# Designing a nanobody against an Arm DNA-binding domain-containing protein

The target was the Arm DNA-binding domain-containing protein of Flavobacterium columnare.

Target sequence: MASINFRLKSKKSDWSTIYVRFKQGSQFDAEASTGLETPSERWSESKQEILSTKEVNYIAVNKKLNEFKIYLKNE

Starting nanobody, numbered sequentially along the chain: DVQLVESGGGLVQPGGSLRLSCAYSGSISGIVSMDWYRQAPGKERELVAGILRYRRRGADSTNYADSVKGRFTISRDSAKNTVYLQMNSLKPEDTAVYYCNAYAPRGLSFGEYWGQGTQVTVSS

Here is the predicted structure of the unmutated complex.
């Protein structure tokens, strides 16, 4: 029963690094940098993705985020 | 440090074939995915094909851009630390610099690694 969610490190900067939080059970909760970045204003917490923009290849980054989530679940 | 080196590009006639190679050096443990991108003059870099590596399952998952499905095949040879892109039925619109990309551990986080690119020119 693992959950994997992405979030920005900081919403105050114009650009932010996306972090991944991995929770498994009530006692395991770990967080790491994905090394992927987004304009802070274009990140959707509810959709867990970067909204359309020309400032970053959001299609490619969103694909990587989704694949990373799948990869972590199959661990 | 990890390095990716693409090779196999060149000039080919429409309908021809090429096989690109991406050799990775160094120790990349925990590779999440390896992808091929391409960038034509005046265009943005676009995703072409990718391999998602499953750690607990035996088979990799592959994916392709719609424009190349049925013509391109991505594969890997773990013993040779190499990912391949077999390109068949090439068209002039496939002309681009092709880049290899890996997503993997990098220091205490994860990160992308990029090759320098290899030119593919499809010309009648």
């Amino acid at each position: 029963m693992a959950s994997i969610n992405f979030r920005l490190k900081s919403k105050k900067s114009d650009w932010s690094t996306i972090y991944v939080r991995f929770k498994q059970g009530s006692q395991f909760d770990a967080e790491a940098s994905t090394g992927l970045e987004t304009p802070s204003e274009r990140w959707s917490e509810s959709k867990q993705e970067i909204l359309s923009t020309k400032e970053v290849n959001y299609i490619a980054v969103n694909k990587k985020l989704n694949e990373f989530k799948i990869y972590l679940k199959n661990e | 440090d990890v390095q990716l080196v693409e090779s196999g590009g060149g000039l080919v006639q429409p309908g021809g074939s090429l096989r690109l190679s991406c050799a990775y050096s160094g120790s990349i443990s925990g590779i999440v995915s390896m992808d091929w991108y391409r960038q034509a003059p005046g265009k943005e870099r676009e995703l072409v094909a990718g391999i998602l590596r499953y750690r607990r399952r035996g088979a990799d998952s592959t994916n392709y851009a719609d424009s190349v499905k049925g013509r391109f095949t991505i594969s890997r040879d773990s013993a040779k630390n190499t990912v391949y892109l077999q390109m068949n039925s090439l068209k002039p619109e496939d002309t681009a610099v092709y880049y290899c990309n890996a997503y993997a551990p990098r220091g205490l986080s994860f990160g992308e690694y990029w090759g320098q690119g290899t030119q593919v020119t499809v010309s009648s």

All structures and binding effects described here were computed, and only experiments could confirm them.

## Round 1

Changing tyrosine 54 to leucine and arginine 55 to lysine, both in the binder's CDR2, gave a design predicted to bind better than the start.

Tyr54 had rested against the target's Ile70 and Asn74, whereas Leu54 reached only Asn74. Arg55 had formed a hydrogen bond with target Tyr71 and a salt bridge with Glu75, but Lys55 only grazed them. The binder's Gly30 also lost its backbone hydrogen bond to Tyr71. These losses did not explain the gain, although they suggested that the interactions were dispensable. This design became the parent, with both substitutions carried forward.

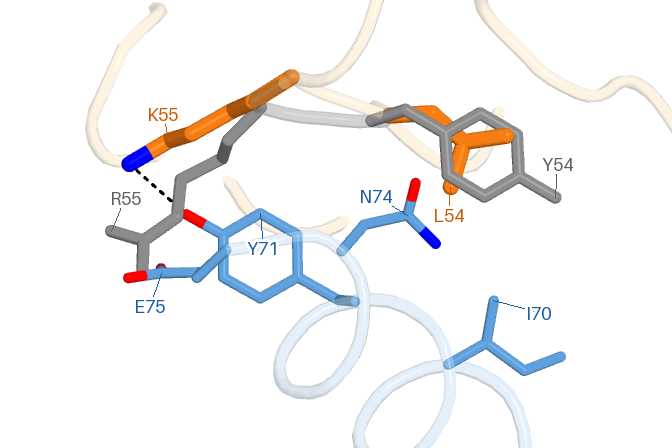
Tyrosine 54 to leucine and arginine 55 to lysine, with old side chains in gray, new ones in orange, and target Ile70, Tyr71, Asn74 and Glu75 in blue. Dashes in these pictures mark polar contacts in a single prediction; a bond that most other predictions lack is treated as absent in the text.

## Round 2

With tyrosine 103 to histidine and phenylalanine 110 to tyrosine, both in CDR3, the modelled interface deteriorated sharply, and the parent was kept.

Tyr103 had contacted the target's Thr34, Leu36, Lys64 and Phe68 and hydrogen-bonded to the Thr34 backbone. Phe110 had lain against Thr34 and Phe68, its backbone paired with target Ser33 and Gly35. Both replacements added polarity at a partly hydrophobic patch, a possible cost, but the variant could not be placed reliably on the target.

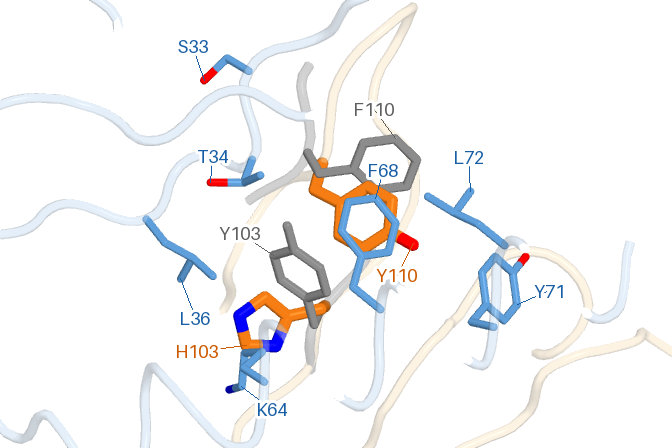
Tyrosine 103 to histidine and phenylalanine 110 to tyrosine, overlaid on the parent's pose near target Thr34, Leu36 and Phe68.

## Round 3

Tyrosine 103 to phenylalanine, together with glutamate 112 to proline in CDR3, came out far behind in the prediction.

The parent's Glu112 had touched target Leu36 and formed a salt bridge with Lys64. Proline removes that charge and constrains the backbone, while phenylalanine keeps the ring at 103 but lacks the hydroxyl. No dependable binding position emerged, and this pair alone could not show which substitution was responsible.

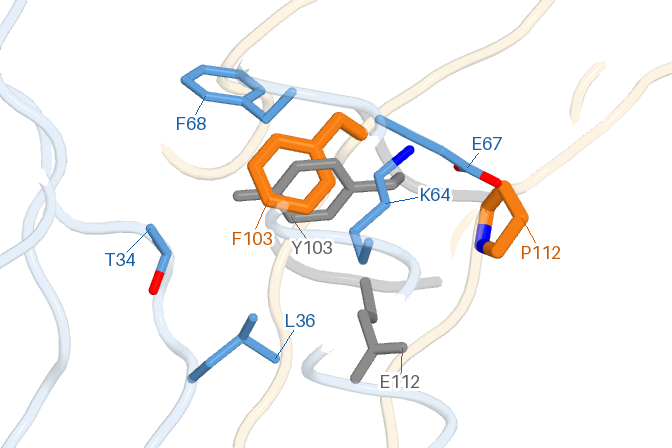
Tyrosine 103 to phenylalanine and glutamate 112 to proline, beside target Thr34, Leu36, Lys64 and Phe68.

## Round 4

A variant carrying leucine 52 to asparagine in CDR2 and glutamate 112 to aspartate in CDR3 was predicted to bind much worse.

Leu52 had sat against Glu67 and Ile70 on the target's helix, where a polar amide may be a poor substitute for hydrocarbon. Aspartate preserves the charge at 112 but is one carbon shorter, so it might have struggled to reach target Lys64. The uncertain placement left both ideas unconfirmed.

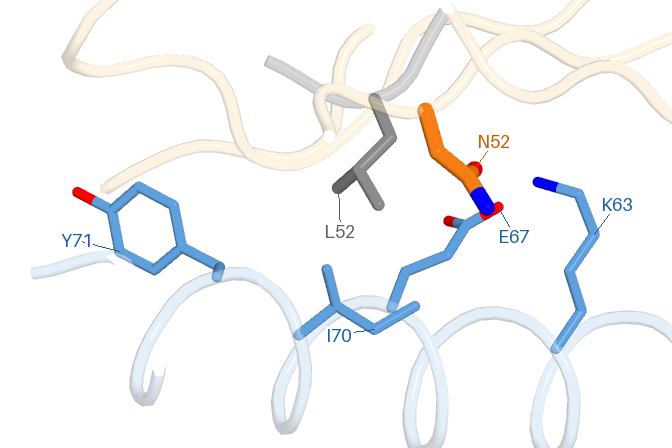
Leucine 52 to asparagine, near target Lys63, Glu67, Ile70 and Tyr71.

## Round 5

The neighbouring CDR3 substitutions phenylalanine 110 to glutamine and glycine 111 to aspartate left the design far behind the parent in the prediction.

Glutamine removed the ring that had met target Thr34 and Phe68. Gly111 had only brushed Thr34, but glycine permits backbone shapes that other residues resist, and it may have supported the adjacent backbone pairing with the target. The variant's own contacts could not be established.

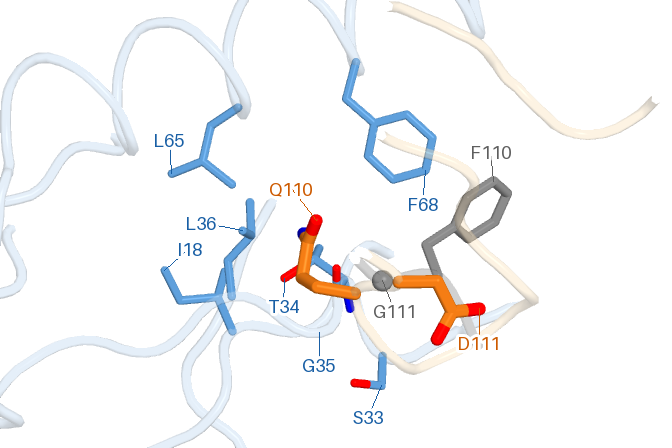
Phenylalanine 110 to glutamine and glycine 111 to aspartate, superimposed on the parent's pose by target Ser33, Thr34, Gly35 and Phe68.

## Round 6

After glycine 30 to methionine in CDR1 and leucine 52 to lysine in CDR2, the modelled interface deteriorated severely.

Gly30 had been in marginal contact with target Tyr71, and methionine added considerable bulk there. Lys52 could in principle pair with target Glu67, but it would also bring a charge beside the hydrophobic Ile70. No trustworthy arrangement of the complex was found.

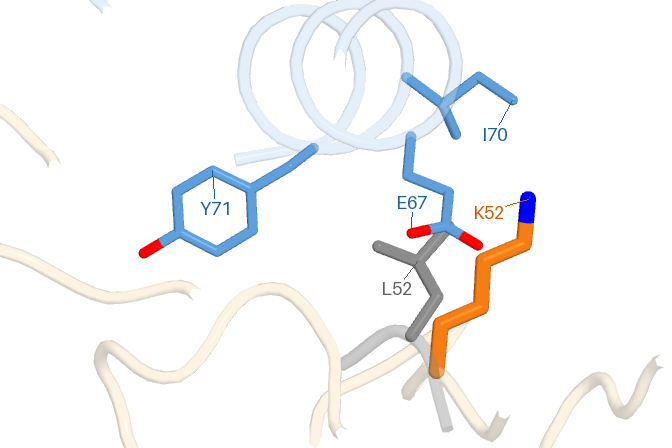
Leucine 52 to lysine, with target Glu67, Ile70 and Tyr71.

## Round 7

Leucine 52 to phenylalanine and arginine 56 to tyrosine, both in CDR2, were together predicted to bind far worse.

Here the new contacts could be read. Phe52 still met target Glu67 and Ile70. Tyr56 lay against Asn74, as arginine had, and added a hydrogen bond to its backbone, while the binder's Ser33 gained one to Glu67.

In the framework, however, Tyr37 left target Ala60, Arg45 lost its backbone hydrogen bond to target Asn57, and Asn63 lost its bond to target Lys63. The rings may have shifted how the nanobody sat. Whatever the cause, new local hydrogen bonds did not guarantee a better modelled interface.

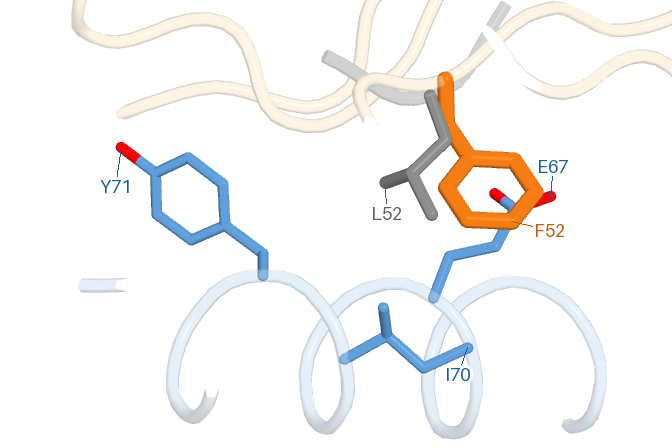
Leucine 52 to phenylalanine, alongside target Glu67, Ile70 and Tyr71.

## Round 8

The pairing of leucine 52 to arginine in CDR2 with glutamate 112 to asparagine in CDR3 fell far behind in the prediction.

Arginine put a long, charged side chain where leucine had covered target Ile70, and neutral asparagine could not reproduce the salt bridge with target Lys64. Both changes also made the binder more positive near the target's Lys63 and Lys64, which may have been unfavorable. The binder's position remained unresolved.

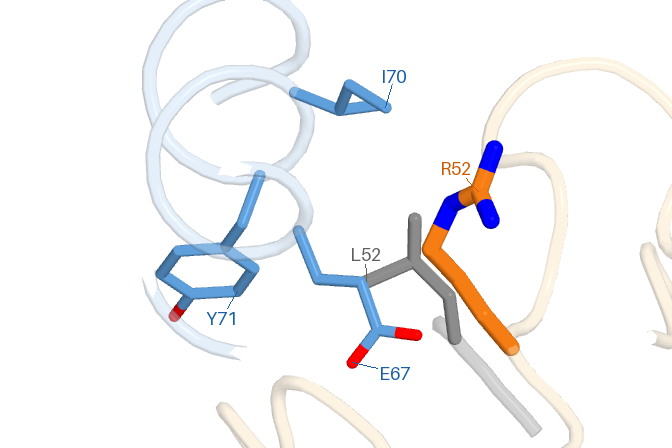
Leucine 52 to arginine, next to target Glu67, Ile70 and Tyr71.

## Round 9

Predicted binding became much worse with leucine 52 to valine and lysine 55 to arginine in CDR2.

Valine is hydrophobic but shorter than leucine, and may not have spanned target Glu67 and Ile70. Arginine restored the starting residue at 55, where lysine scarcely reached target Tyr71 and Glu75. Without a credible model of the complex, there was no evidence that its earlier bonds had returned.

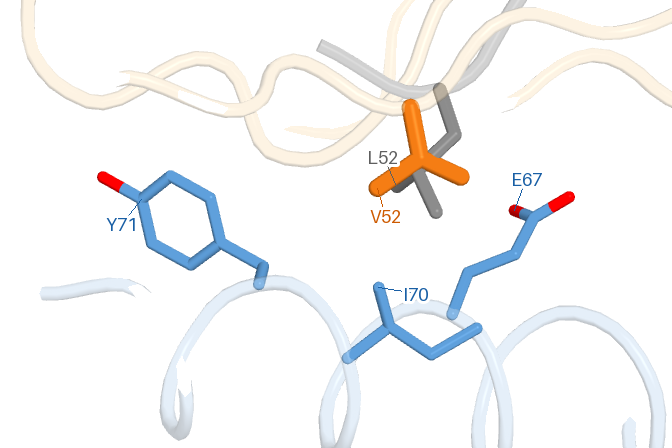
Leucine 52 to valine, shown with target Glu67, Ile70 and Tyr71.

## Round 10

The modelled interface deteriorated greatly on changing arginine 56 to lysine in CDR2 and asparagine 101 to threonine in CDR3.

Lys56 preserved the contact with target Asn74. Thr101, however, made no lasting contact, whereas Asn101 had hydrogen-bonded to target Lys64. Framework Tyr37 and Arg45 again lost their contacts with target Ala60 and Asn57, and framework Asn63 lost its hydrogen bond to Glu67. The shorter reach of threonine was a plausible contributor, though it was not tested alone.

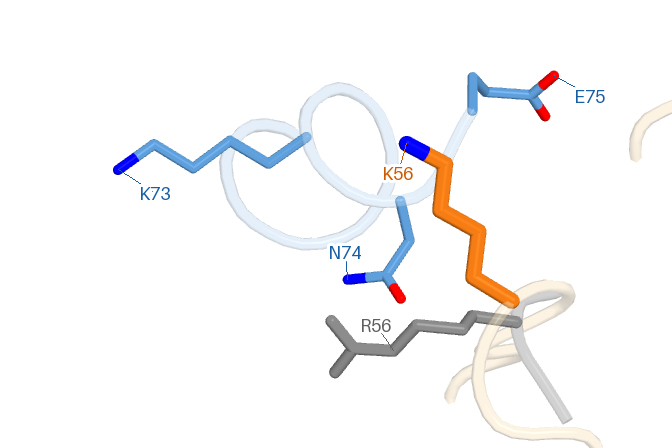
Arginine 56 to lysine, near target Lys73, Asn74 and Glu75.

## Round 11

Lysine 55 to arginine in CDR2, combined with alanine 104 to serine in CDR3, was predicted to bind far worse than the parent.

Lys55 had only skimmed target Tyr71 and Glu75, and Ala104 had no consistent target contact. The variant could not be positioned reliably, and the old contacts did not explain so large a decline. Arg55 had now featured in two unfavorable pairs, yet the starting design had accommodated it next to Tyr54.

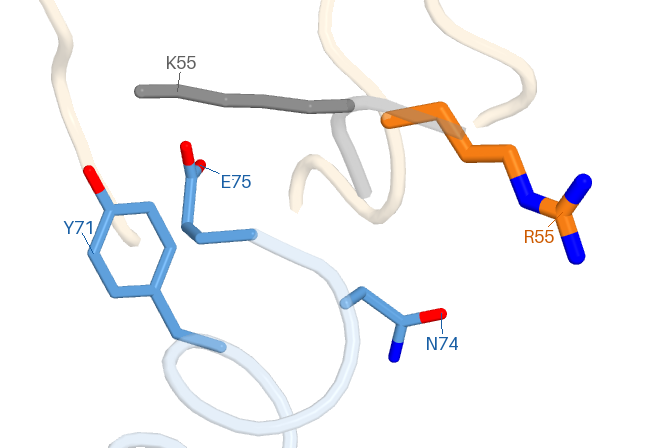
Lysine 55 to arginine, beside target Tyr71, Asn74 and Glu75.

## Round 12

With asparagine 101 to tyrosine and leucine replacing tyrosine 103, both in CDR3, the design came out far behind in the prediction.

Both parent residues had engaged target Lys64. A bulky ring at 101 may have disrupted the hydrogen bond there, while Leu103 lacked the broad, flat face that had also met target Thr34, Leu36 and Phe68. No convincing bound arrangement was obtained.

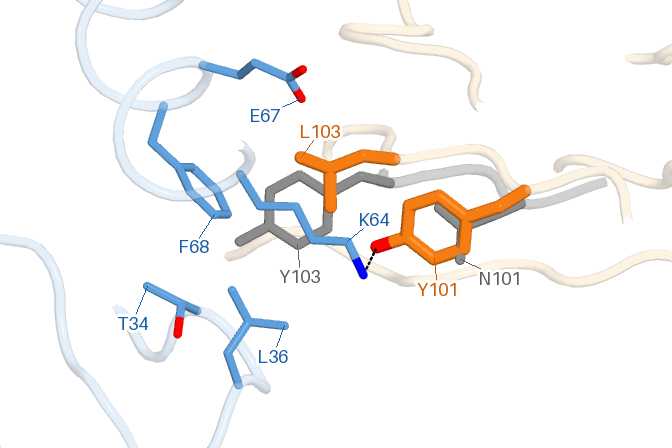
Asparagine 101 to tyrosine and tyrosine 103 to leucine, with target Thr34, Leu36, Lys64 and Phe68.

## Round 13

Substituting lysine 55 to serine and arginine 56 to asparagine in CDR2 made the modelled interface deteriorate steeply.

Arg56 had leaned on target Asn74, and Lys55 had lightly touched Tyr71 and Glu75. The shorter, neutral replacements removed positive charge near Glu75 and may have weakened a general electrostatic attraction. With the variant's placement in doubt, this remained an inference.

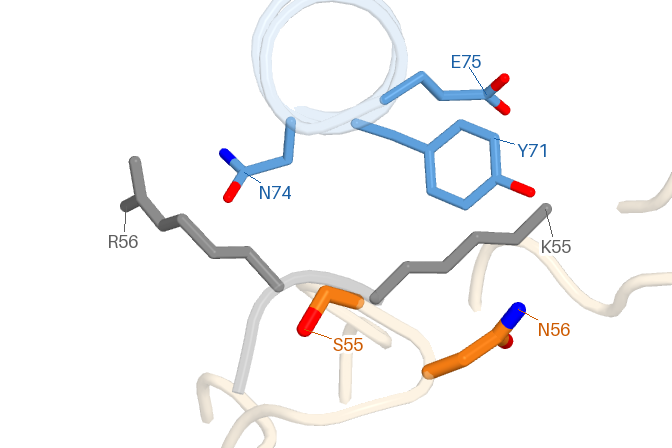
Lysine 55 to serine and arginine 56 to asparagine, laid over the parent's pose near target Tyr71, Asn74 and Glu75.

## Round 14

Serine 33 to tyrosine in CDR1, along with tyrosine 103 to lysine in CDR3, gave a variant predicted to bind much worse.

The binder's small Ser33 had just reached target Glu67, and a ring might have crowded that spot. Lys103 exchanged aromatic contact with target Leu36 and Phe68 for a positive charge that could repel Lys64. The prediction did not settle on a clear binding mode.

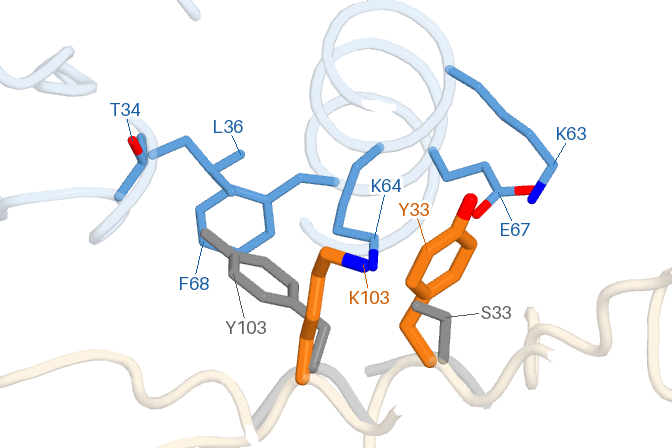
Serine 33 to tyrosine and tyrosine 103 to lysine, overlaid on the parent's pose by target Leu36, Lys64, Glu67 and Phe68.

## Round 15

The design with glycine 30 to threonine in CDR1 and phenylalanine 110 to leucine in CDR3 trailed the parent by a wide margin in the prediction.

Threonine could have restricted the loop where Gly30 grazed target Tyr71. Leucine kept position 110 hydrophobic but removed the ring lying against target Thr34 and Phe68. Its new contacts were indeterminate, but the results with tyrosine, glutamine and leucine were all consistent with a preference for a plain aromatic ring.

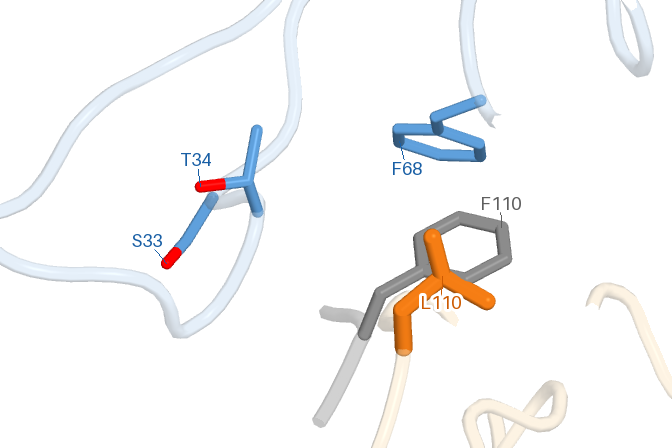
Phenylalanine 110 to leucine, superimposed on the parent's pose with target Ser33, Thr34 and Phe68.

## Round 16

Serine 33 to lysine in CDR1 and arginine 56 to asparagine in CDR2 caused a large deterioration in the modelled interface.

Lys33 offered a potential partner for target Glu67, which serine had touched only faintly, but target Lys63 was also nearby. As with tyrosine, size may have been the difficulty. Asn56 again shortened the side chain that had met target Asn74. The complex was too uncertain to separate these effects.

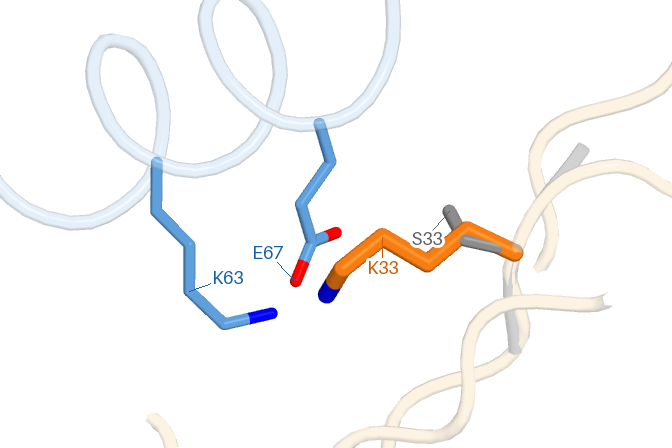
Serine 33 to lysine, placed on the parent's pose near target Lys63 and Glu67.

## Round 17

Methionine 34 to valine in CDR1, together with tyrosine 103 to phenylalanine in CDR3, came out ahead in the prediction.

Neither methionine nor valine at 34 made steady contact with the target, so any effect there was probably indirect. Phe103 retained the contacts with target Thr34, Leu36, Lys64 and Phe68 while giving up the hydrogen bond to the Thr34 backbone. The binder's Arg53 gained a hydrogen bond to target Tyr71, and framework Arg45 and Asn63 lost theirs to target Asn57 and Lys63.

The ring at 103 therefore seemed to matter more than its hydroxyl. This made Pro112 the likelier problem in round 3, although Val34 might have compensated here. Neither substitution could be credited alone, and both passed into the new parent.

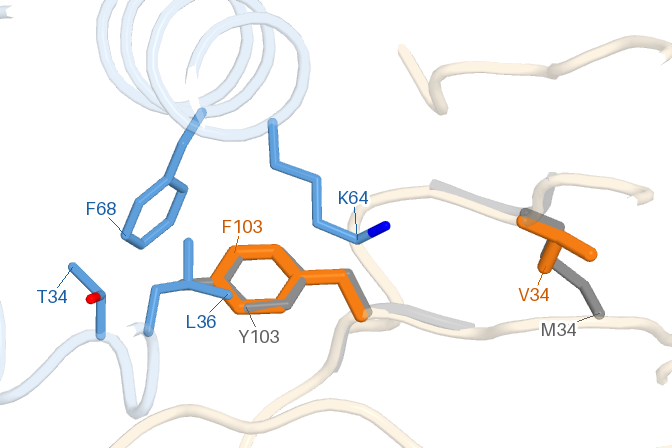
Tyrosine 103 to phenylalanine and methionine 34 to valine, with target Thr34, Leu36, Lys64 and Phe68.

## Round 18

Valine 32 to tryptophan in CDR1 and glutamate 112 to glutamine in CDR3 produced a design predicted to bind far worse than the new parent.

Val32 had nestled against target Phe68 and Tyr71, where tryptophan may have been too large. Glutamine kept roughly the shape of Glu112 but lacked the charge for a salt bridge with target Lys64. No reliable placement was found to distinguish crowding from the loss of charge.

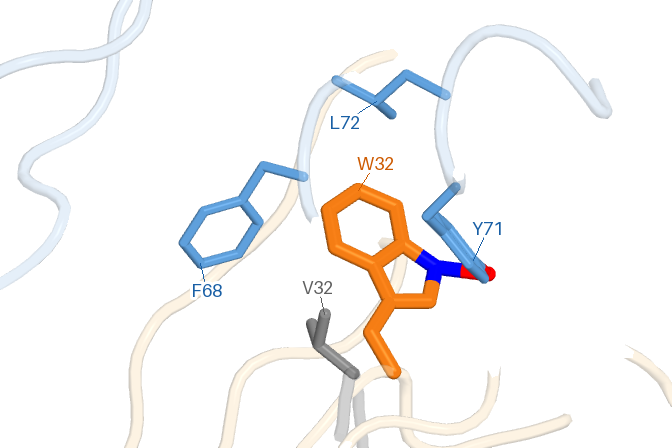
Valine 32 to tryptophan, beside target Phe68, Tyr71 and Leu72.

## Round 19

With leucine 52 to arginine in CDR2 and glycine 111 to proline in CDR3, the modelled interface deteriorated badly.

Arginine once more replaced the leucine that lay against target Glu67 and Ile70. Proline put a rigid residue where glycine had brushed target Thr34, possibly distorting the backbone beside Phe110. The variant had no well-defined position on the target, and the parent was retained.

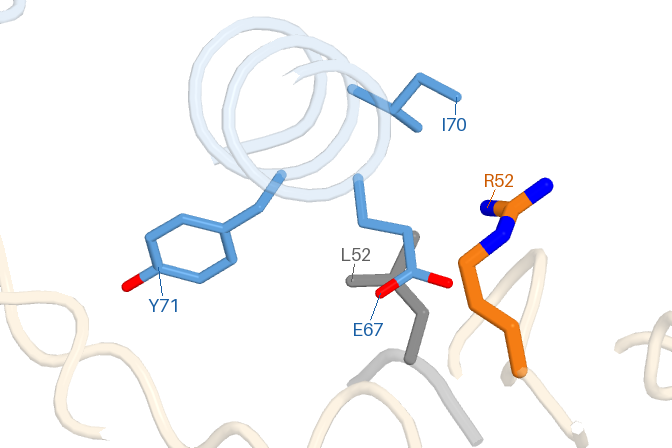
Leucine 52 to arginine, shown near target Glu67, Ile70 and Tyr71.

## What the predictions favored against this target

The best design came from round 17 and carried methionine 34 to valine, tyrosine 54 to leucine, arginine 55 to lysine and tyrosine 103 to phenylalanine. It was predicted to bind far better than the start, with moderate confidence in its modelled interface.

Final sequence: DVQLVESGGGLVQPGGSLRLSCAYSGSISGIVSVDWYRQAPGKERELVAGILRLKRRGADSTNYADSVKGRFTISRDSAKNTVYLQMNSLKPEDTAVYYCNAFAPRGLSFGEYWGQGTQVTVSS

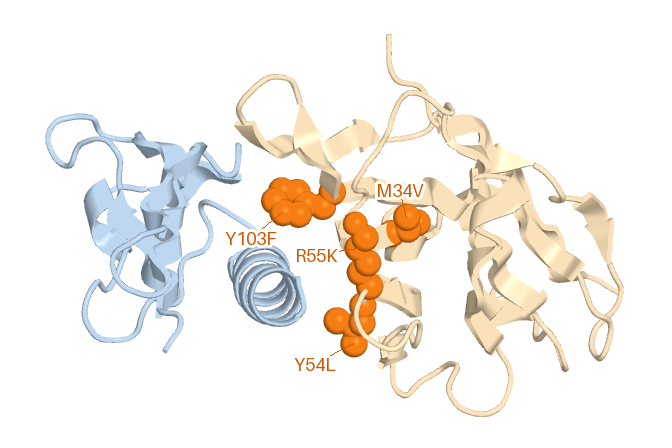
The final complex, with the target in pale blue, the binder in pale orange and the side chains that differ from the start as orange spheres.

Every round changed two residues, so preferences at single positions remained inferences. Around the target's Phe68, the predictions favored aromatic rings at binder positions 103 and 110, with the compact Val32 meeting both Phe68 and Tyr71. Phe103 also covered target Thr34, Leu36 and Lys64. The backbone of Phe110 paired with target Ser33, which the binder's Ser109 also touched.

The target's lysines were matched by acidic and polar partners. Binder Asp35 formed salt bridges with Lys63 and Lys64, despite lying near the like-charged Glu67. Glu112 and Asn101 both engaged Lys64, and framework Leu47 rested against Lys63.

Further along the helix, the predictions favored a medium-sized hydrophobic residue, Leu52, against target Glu67 and Ile70. Binder Asn63 and Arg53 supplied hydrogen bonds to Glu67 and Tyr71, while Leu54 and Arg56 contacted Asn74. The starting salt bridge to Glu75 and the hydroxyl at 103 appeared expendable.

The changes to avoid, judging by the pairs that fell behind in the predictions, were replacing Leu52, Arg56, Asn101 or Phe110, shortening or neutralizing Glu112, putting a polar or non-aromatic residue in place of Phe103, enlarging Val32 or Ser33, and giving up the glycines at 30 and 111.